# Side-chain substitutions in a minibinder against a DUF1846 protein

The target is a DUF1846 domain-containing protein from Bacilli: MWKTTTKKGLADEDSVSRMQVILEEINLKKEDRAPVLPARNYAKTIEASTDSTNTQAVIAIELLNGDMITGRTTNLMDASAAAILNGLKKLANIADEIDLLSPVILQTIQRLKTDDLNSRIPTLTANEVLIALAISAVTNPTSDLAYKQLPNLKDTQAHSTVLLNSENEQTFKKLGIDLTNDPVYPTDNLYYN

The starting design is a 63-residue minibinder: GKKTDEEILEEVLKDFEKKQREYFKKNPNDEPDYMSPEETIKVEKKALRPFFKQLLESYRKKQ

Predicted starting complex, target first:
Amino acid sequence: MWKTTTKKGLADEDSVSRMQVILEEINLKKEDRAPVLPARNYAKTIEASTDSTNTQAVIAIELLNGDMITGRTTNLMDASAAAILNGLKKLANIADEIDLLSPVILQTIQRLKTDDLNSRIPTLTANEVLIALAISAVTNPTSDLAYKQLPNLKDTQAHSTVLLNSENEQTFKKLGIDLTNDPVYPTDNLYYN
Amino acid sequence: GKKTDEEILEEVLKDFEKKQREYFKKNPNDEPDYMSPEETIKVEKKALRPFFKQLLESYRKKQ
């Protein structure tokens, strides 16, 4: 007689127990990574301050000098874009209040996505923000200083409180950032297996 | 009617040019020191055009 509480088909009791031990060990290893708790704690802080039951999309990046950088999804850009941009600003010693990206360039990208392409996703992805930064860097020396910090994101550790879309995952991979995530969807569940 | 991708691109870039010109008039401290506002806008448009073309093409392939 099977005494398992499994929901994954017909696994025997020993197989379910080993899987649970493996899953627990994976979660403990994630918490040992420096950016994991900062990302999760910031997300909880946002939930408390907004009285929201929705999981907050936060990414934390530990820079090579040990500085911890976070980014969250905003009206303008997703958590991936925000975290990368904040990391570049920190590496370049640029004050938080200095804008690196032309607001008109950002608004133009958003207009194209929502008004002309009928996208329901108005926030900029990490790749879109990096392109906007590259364009800004041609005419803005402060933006150029931040843009030149991109190689210094290589070999950093990052953690996301949510699953990322494939575009953002590829951006972290191309930058050489070691990214982990919690197994949480930012919206509805995926429809396929 | 239905706009072509080239028509969309030209409208978006024309709108960008107008708004960026207005922005620089209202925010002169945001202008580059070594470049006139018109020169800045010209450089920005030149860089934005291939990016917007790529974005339009990518969206159409997902259809």

The site is a mostly helical surface with a hydrophobic middle, formed by target Ile105, Ile109, Leu112, Ile131 and Ile135. The binder's first helix runs along one edge, from target Asp116 past Arg111 to Val104 and Ser102. A loop turns over target Thr139, and the second helix returns across the middle to target Leu117.

All structures and binding outcomes here are computed predictions, with no experimental measurements behind them. Each variant is made from and compared with the template, meaning the best design so far.

## Lys19→Arg

Binder Lys19, on the first helix, only grazes target Val104. Versus the template, the arginine variant is predicted to bind worse. Arg19 brushes target Val104 and Gln107, and binder Val12 loses contact with target Arg111. A larger cationic group may disturb the packing around Arg111, but these faint contacts give no firm explanation.

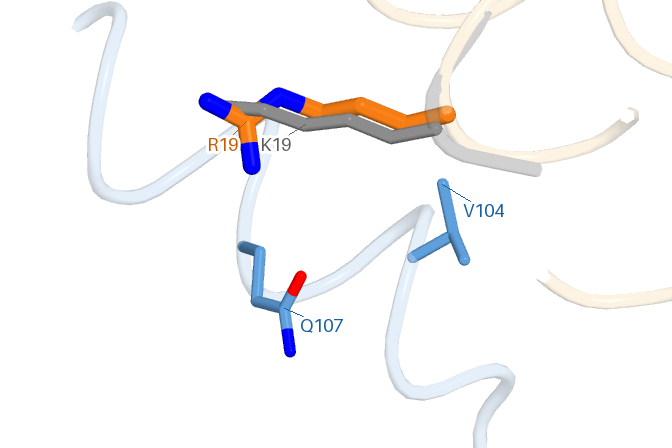
Lys19→Arg beside target Val104 and Gln107, with the old side chain gray, the new one orange and target residues blue. Each close-up shows one of several predicted models, with close polar atoms joined by dashes; a bond that most other predictions lack is treated as absent in the text.

## Asp15→Ile/Tyr34→Lys/Ala47→Glu

Binder Asp15 forms a salt bridge with target Arg111, and Ala47 rests on target Ile135. In the loop, Tyr34 lies against target Thr139 and Pro141 and hydrogen-bonds to the Thr139 backbone. Given these substitutions, predicted binding drops sharply, and the binder cannot be placed reliably. A lost ion pair, a lost ring and a carboxylate facing isoleucine could each contribute.

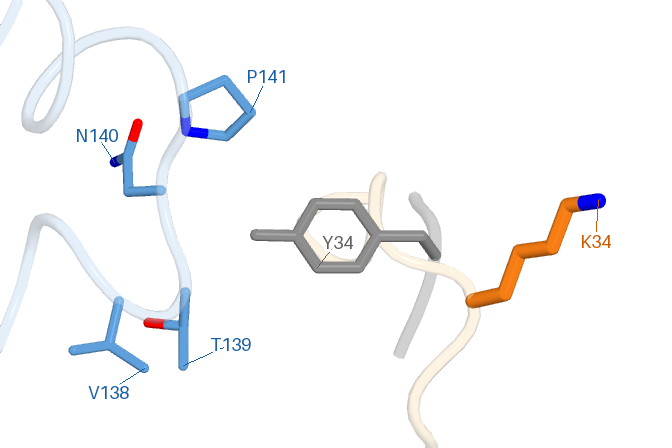
Tyr34→Lys, overlaid on the template's pose, near target Val138, Thr139, Asn140 and Pro141.

## Ala47→Leu

Binder Ala47, on the second helix, offers a methyl group to target Ile135. Following the change to leucine, the modelled complex shows greatly improved binding. Leu47 covers both Ile135 and Val138, while binder Val43 lets go of Val138 and Glu44 leaves target Ile105. The longer side chain probably buries nonpolar surface that alanine cannot reach. This variant becomes the template.

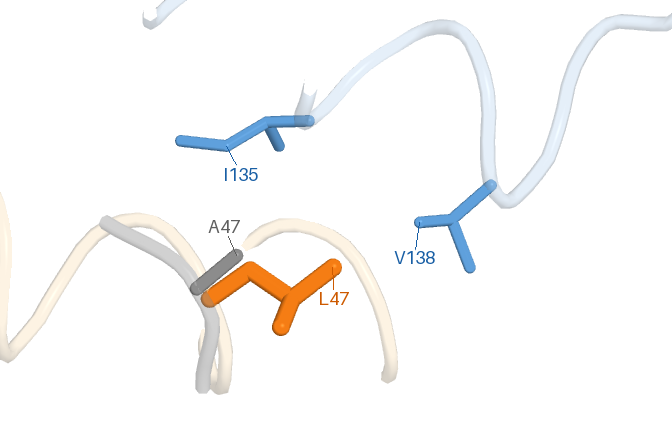
Ala47→Leu beside target Ile135 and Val138.

## Lys19→Ala/Leu47→Val/Tyr59→Gln

Binder Lys19 sits near the like charge of target Arg111, Leu47 spans target Ile135 and Val138, and Tyr59 leans on target Leu117. Should the binder carry all three substitutions, its affinity is expected to fall steeply. No dependable binding mode emerges. Shorter reach at 47 and a lost ring at 59 plausibly weaken separate hydrophobic contacts, though their effects cannot be disentangled.

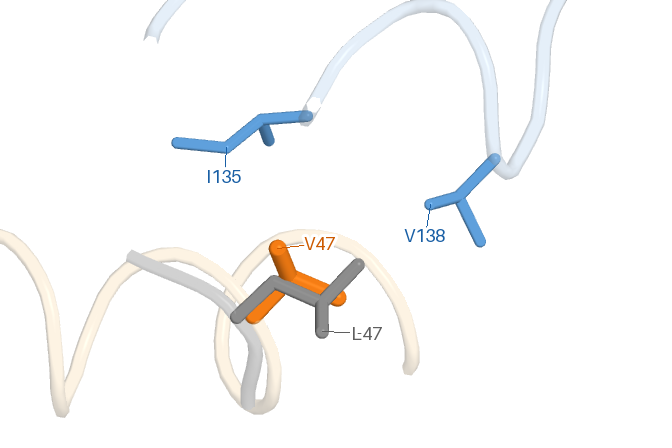
Leu47→Val beside target Ile135 and Val138.

## Phe52→Tyr

Binder Phe52 nestles among target Thr108, Ile109 and Leu112. Compared with the template, the tyrosine variant is predicted to bind far worse. The ring keeps the same neighbours, and binder Tyr59 even gains a hydrogen bond to target Glu128, so the contacts alone do not explain the loss. A likely cost is stripping water from the new hydroxyl in a largely nonpolar pocket.

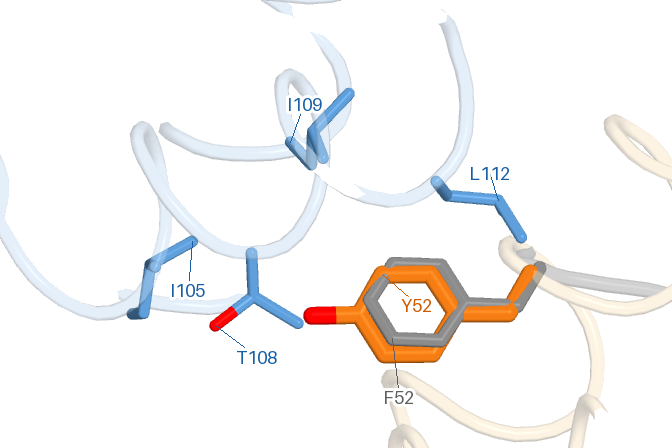
Phe52→Tyr among target Ile105, Thr108, Ile109 and Leu112.

## Ile8→Arg/Phe16→Leu/Leu47→Val

Binder Ile8 touches target Asp116, Phe16 covers target Val104, Ile105 and Thr108, and Leu47 meets target Ile135 and Val138. With these substitutions, computed binding drops a long way, and the binder's position becomes uncertain. Arginine could in principle pair with Asp116, but shrinking a hydrophobic side chain on each helix may outweigh any such benefit.

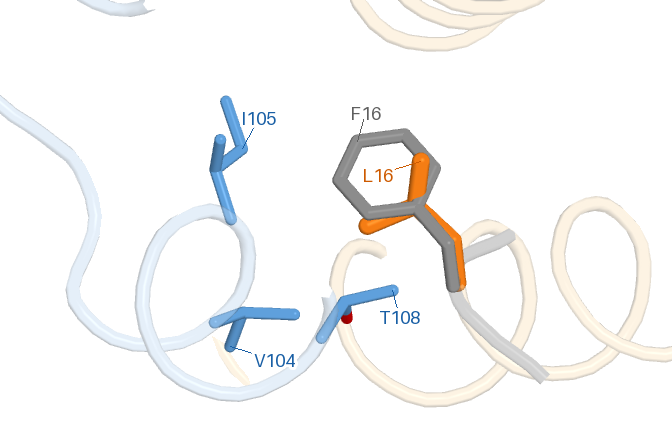
Phe16→Leu beside target Val104, Ile105 and Thr108.

## Val12→Lys/Asp15→Asn/Leu55→Tyr

Binder Val12 sits loosely among target Thr108, Arg111, Leu112 and Asp116, while Asp15 pairs with Arg111 and Leu55 contacts Leu112. After these substitutions, the complex shows impaired predicted binding.

Lys12 lies along Leu112 and forms a salt bridge with Asp116. Tyr55 reaches target Leu112, Lys113 and Leu117 and hydrogen-bonds to target Glu128. However, Asn15 only skims Arg111, and binder Phe51 loses Glu128. The new polar contacts may not repay the loss of the original salt bridge, although no substitution is isolated here.

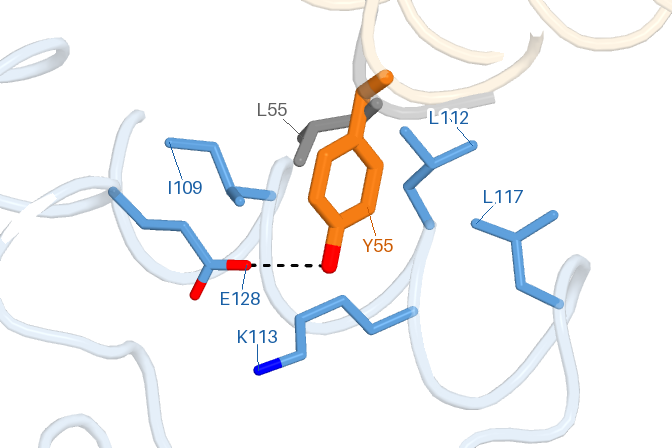
Leu55→Tyr among target Ile109, Leu112, Lys113, Leu117 and Glu128.

## Tyr59→Phe

Binder Tyr59 meets target Leu117 near the end of the second helix. Versus the template, the phenylalanine variant is predicted to bind about equally well. Phe59 keeps that contact, suggesting that the hydroxyl is dispensable. The template retains tyrosine.

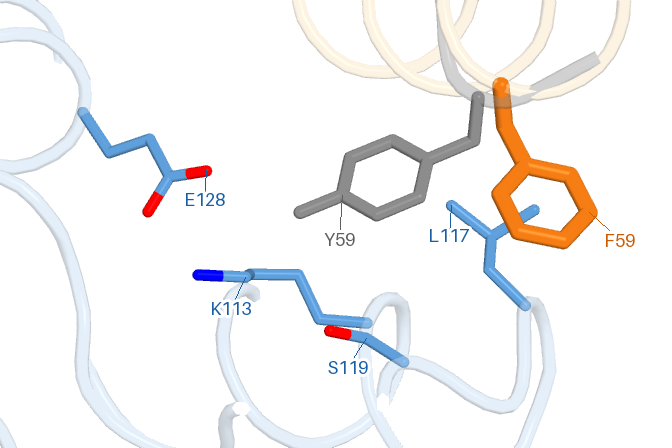
Tyr59→Phe near target Lys113, Leu117, Ser119 and Glu128.

## Gln20→Lys

Binder Gln20 hydrogen-bonds to target Ser102 and rests against Val104. Given lysine here, modelled binding stays roughly level. Lys20 keeps Val104 but gives up the hydrogen bond, while binder Glu44 gains one to target Thr139 and Leu48 reaches target Ile105. Either the Ser102 bond is worth little or these gains offset it. The substitution is not carried forward.

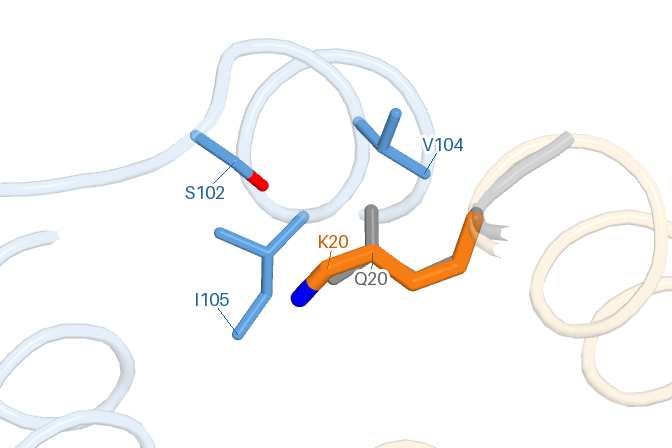
Gln20→Lys beside target Ser102, Val104 and Ile105.

## Gln20→Ala/Leu47→Gly/Tyr59→Phe

Binder Gln20 engages target Ser102 and Val104, Leu47 covers target Ile135 and Val138, and Tyr59 touches target Leu117. Should the binder carry this combination, its predicted affinity will fall.

Ala20 and Gly47 scarcely reach the target, while Phe59 adds target Ser119. Binder Val43 picks up Val138, and Glu44 picks up target Ile105 and Ile135, perhaps partly compensating for the missing leucine. Glycine is the main suspect, since it offers no side chain and tends to destabilize helices.

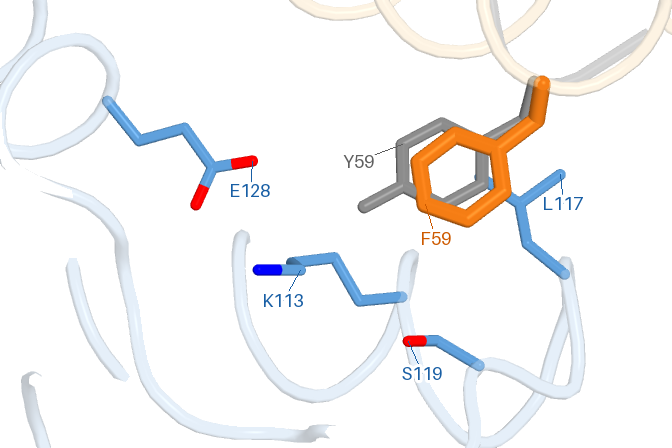
Tyr59→Phe with target Lys113, Leu117, Ser119 and Glu128.

## Leu47→Glu

Binder Leu47 lies across the aliphatic side chains of target Ile135 and Val138. Following the switch to glutamate, the modelled complex shows severely impaired binding. Glu47 still touches both residues, and binder Val43 regains Val138. Reach therefore seems insufficient by itself: a carboxylate probably pays heavily to shed water against a patch that cannot balance its charge.

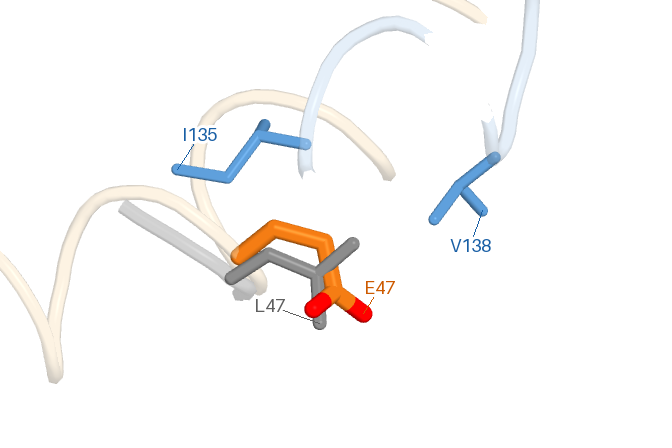
Leu47→Glu beside target Ile135 and Val138.

## Lys19→Leu/Gln20→Ala/Leu47→Gly

Binder Lys19 lies near target Arg111, Gln20 contacts target Ser102 and Val104, and Leu47 sits on target Ile135 and Val138. Against the template, this variant is predicted to bind far worse.

The binder shifts on the surface. Leu19 and Ala20 make only glancing contacts around Val104, Gly47 makes no lasting ones, and binder Phe16 and Leu55 lose target Thr108 and Leu112, respectively. Trimming side chains on both helices may leave too little to hold them in register.

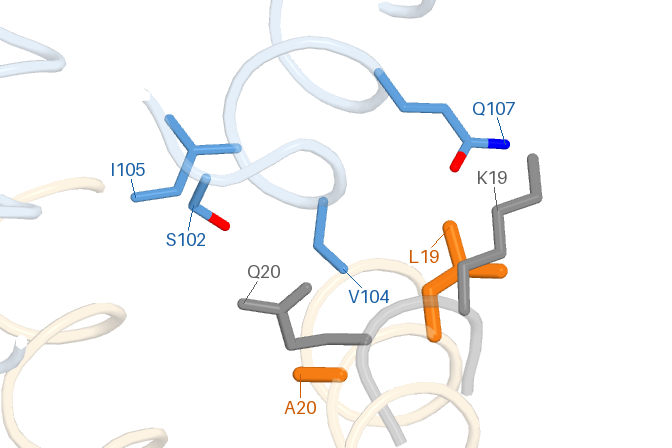
Lys19→Leu/Gln20→Ala near target Ser102, Val104, Ile105 and Gln107.

## Tyr23→Arg

Binder Tyr23 lies over target Pro103 and Val104. With arginine in its place, computed binding drops. Arg23 keeps Val104 and hydrogen-bonds to target Ser102 but loses Pro103; elsewhere, binder Tyr59 gains target Ser119. Aromatic rings fit well against proline, and a hydrogen bond from a flexible side chain is probably a poor exchange.

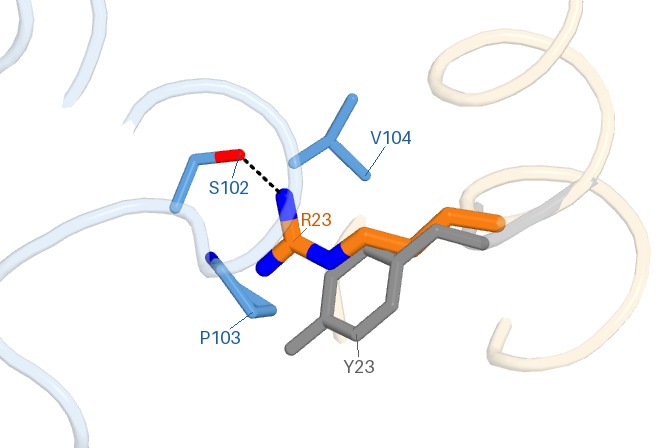
Tyr23→Arg beside target Ser102, Pro103 and Val104.

## Leu56→Ile

Binder Leu56, on the second helix, contacts target Leu117. After the change to isoleucine, the complex shows improved predicted binding. Ile56 touches target Leu112 as well as Leu117, binder Val12 also settles against Leu112, and Tyr59 gains target Ser119. Since the two side chains are isomers, shape is the likely reason, with the branch nearer the backbone fitting these leucines better. This variant becomes the template.

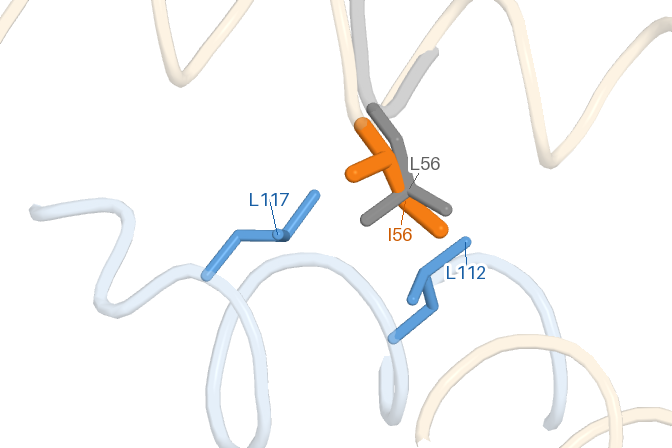
Leu56→Ile beside target Leu112 and Leu117.

## Lys19→Arg alongside Leu47 and Ile56

In this template, binder Lys19 again only brushes target Val104. Should the binder carry arginine here, its affinity is expected to hold about steady. Arg19 rests more fully on Val104 but approaches the positive charge of target Arg111, which again loses contact with binder Val12. These effects may cancel here, whereas the balance is unfavorable in the starting design. Lysine stays.

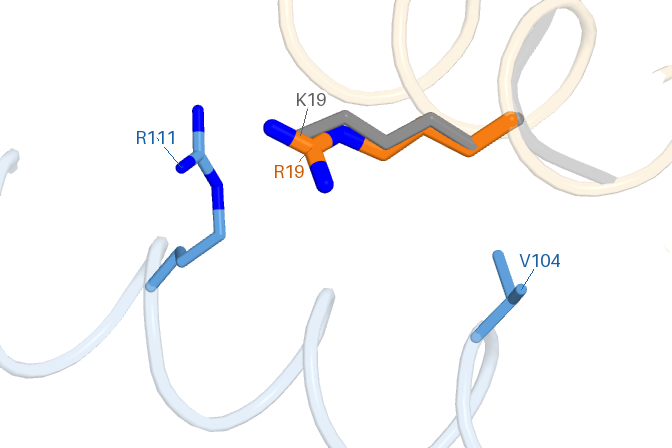
Lys19→Arg near target Val104 and Arg111.

## Asn29→Gly

Binder Asn29 sits in the loop and has no persistent contact with the target. Given glycine here, predicted binding stays essentially level. Gly29 does not engage the target either, and the loop apparently tolerates the extra flexibility. The template is unchanged.

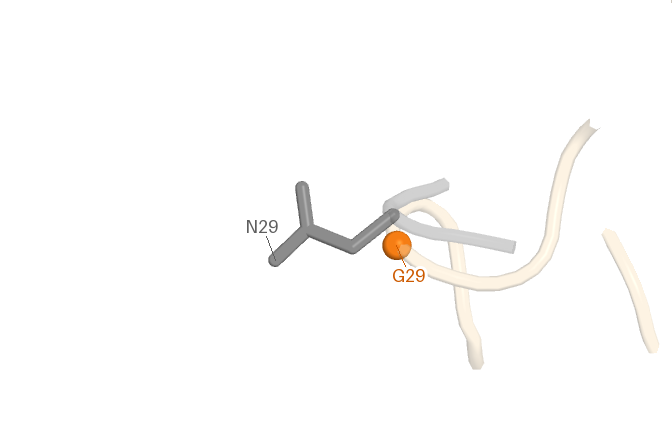
Asn29→Gly, with no target residue close enough to be drawn.

## Glu31→Tyr/Thr40→Ala/Tyr59→Phe

Binder Glu31, in the loop, has no stable partner on the target, while Thr40 touches target Thr139 and Tyr59 contacts target Lys113, Leu117 and Ser119. Following these substitutions, the modelled complex shows improved binding.

Tyr31 grazes target Thr139 and Pro141, Ala40 keeps Thr139, and Phe59 keeps Leu117 and Ser119. Binder Pro32 now rests on Thr139, Glu44 hydrogen-bonds to it, and Tyr23 gains target Ser102. A closer fit around Thr139 is a plausible cause, especially as Tyr59→Phe alone is neutral on an earlier template, but no single substitution can be credited. All three are carried forward.

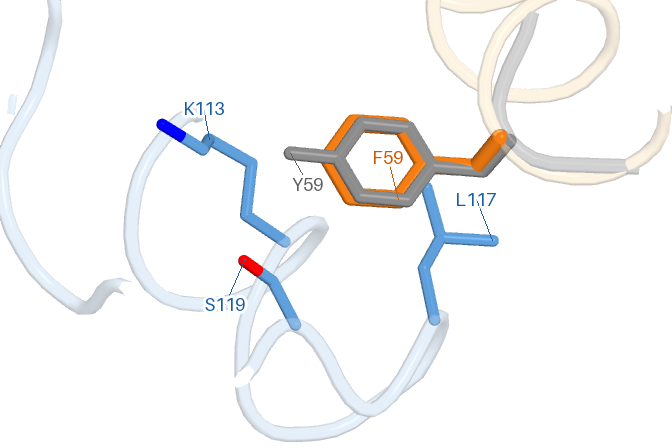
Tyr59→Phe beside target Lys113, Leu117 and Ser119.

## The final design and what the target wants

The best design overall carries Glu31→Tyr/Thr40→Ala/Ala47→Leu/Leu56→Ile/Tyr59→Phe. It is predicted to bind far better than the starting design, through a confidently modelled interface.

Its sequence is: GKKTDEEILEEVLKDFEKKQREYFKKNPNDYPDYMSPEEAIKVEKKLLRPFFKQLIESFRKKQ

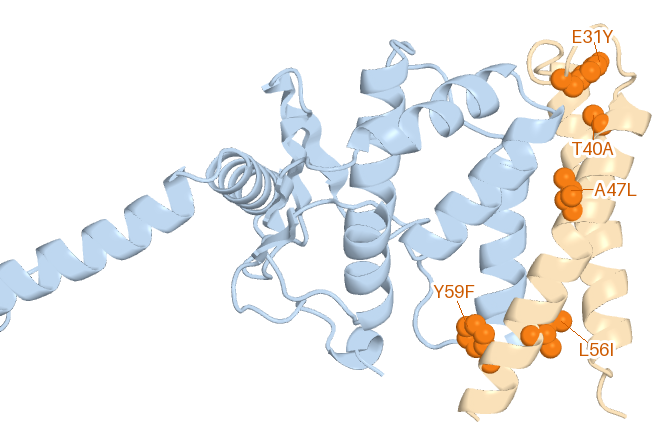
The final complex, with the target pale blue, the binder pale orange and side chains that differ from the start as orange spheres.

The predictions favor a well-fitted nonpolar face on the binder's second helix. The clearest preferences are leucine at 47 over target Ile135 and Val138, phenylalanine at 52 against target Thr108, Ile109 and Leu112, and isoleucine at 56 between target Leu112 and Leu117. Binder Leu48, Phe51 and Leu55 complete this face, and either tyrosine or phenylalanine serves at 59.

On the first helix, they favor tyrosine at 23 against target Pro103 and Val104. Binder Phe16 and the salt bridge from Asp15 to target Arg111 also look worth keeping, as do Tyr31 and Ala40 around target Thr139, though this evidence comes only from combined substitutions. Lysine at 20 and glycine at 29 are tolerated.

The predictions argue against a negative charge or a very small residue at 47, a hydroxyl on the ring at 52, and arginine at 23, while arginine at 19 is neutral at best. Extra hydrogen bonds are an unreliable guide on this surface, since several variants gain one and still lose predicted affinity.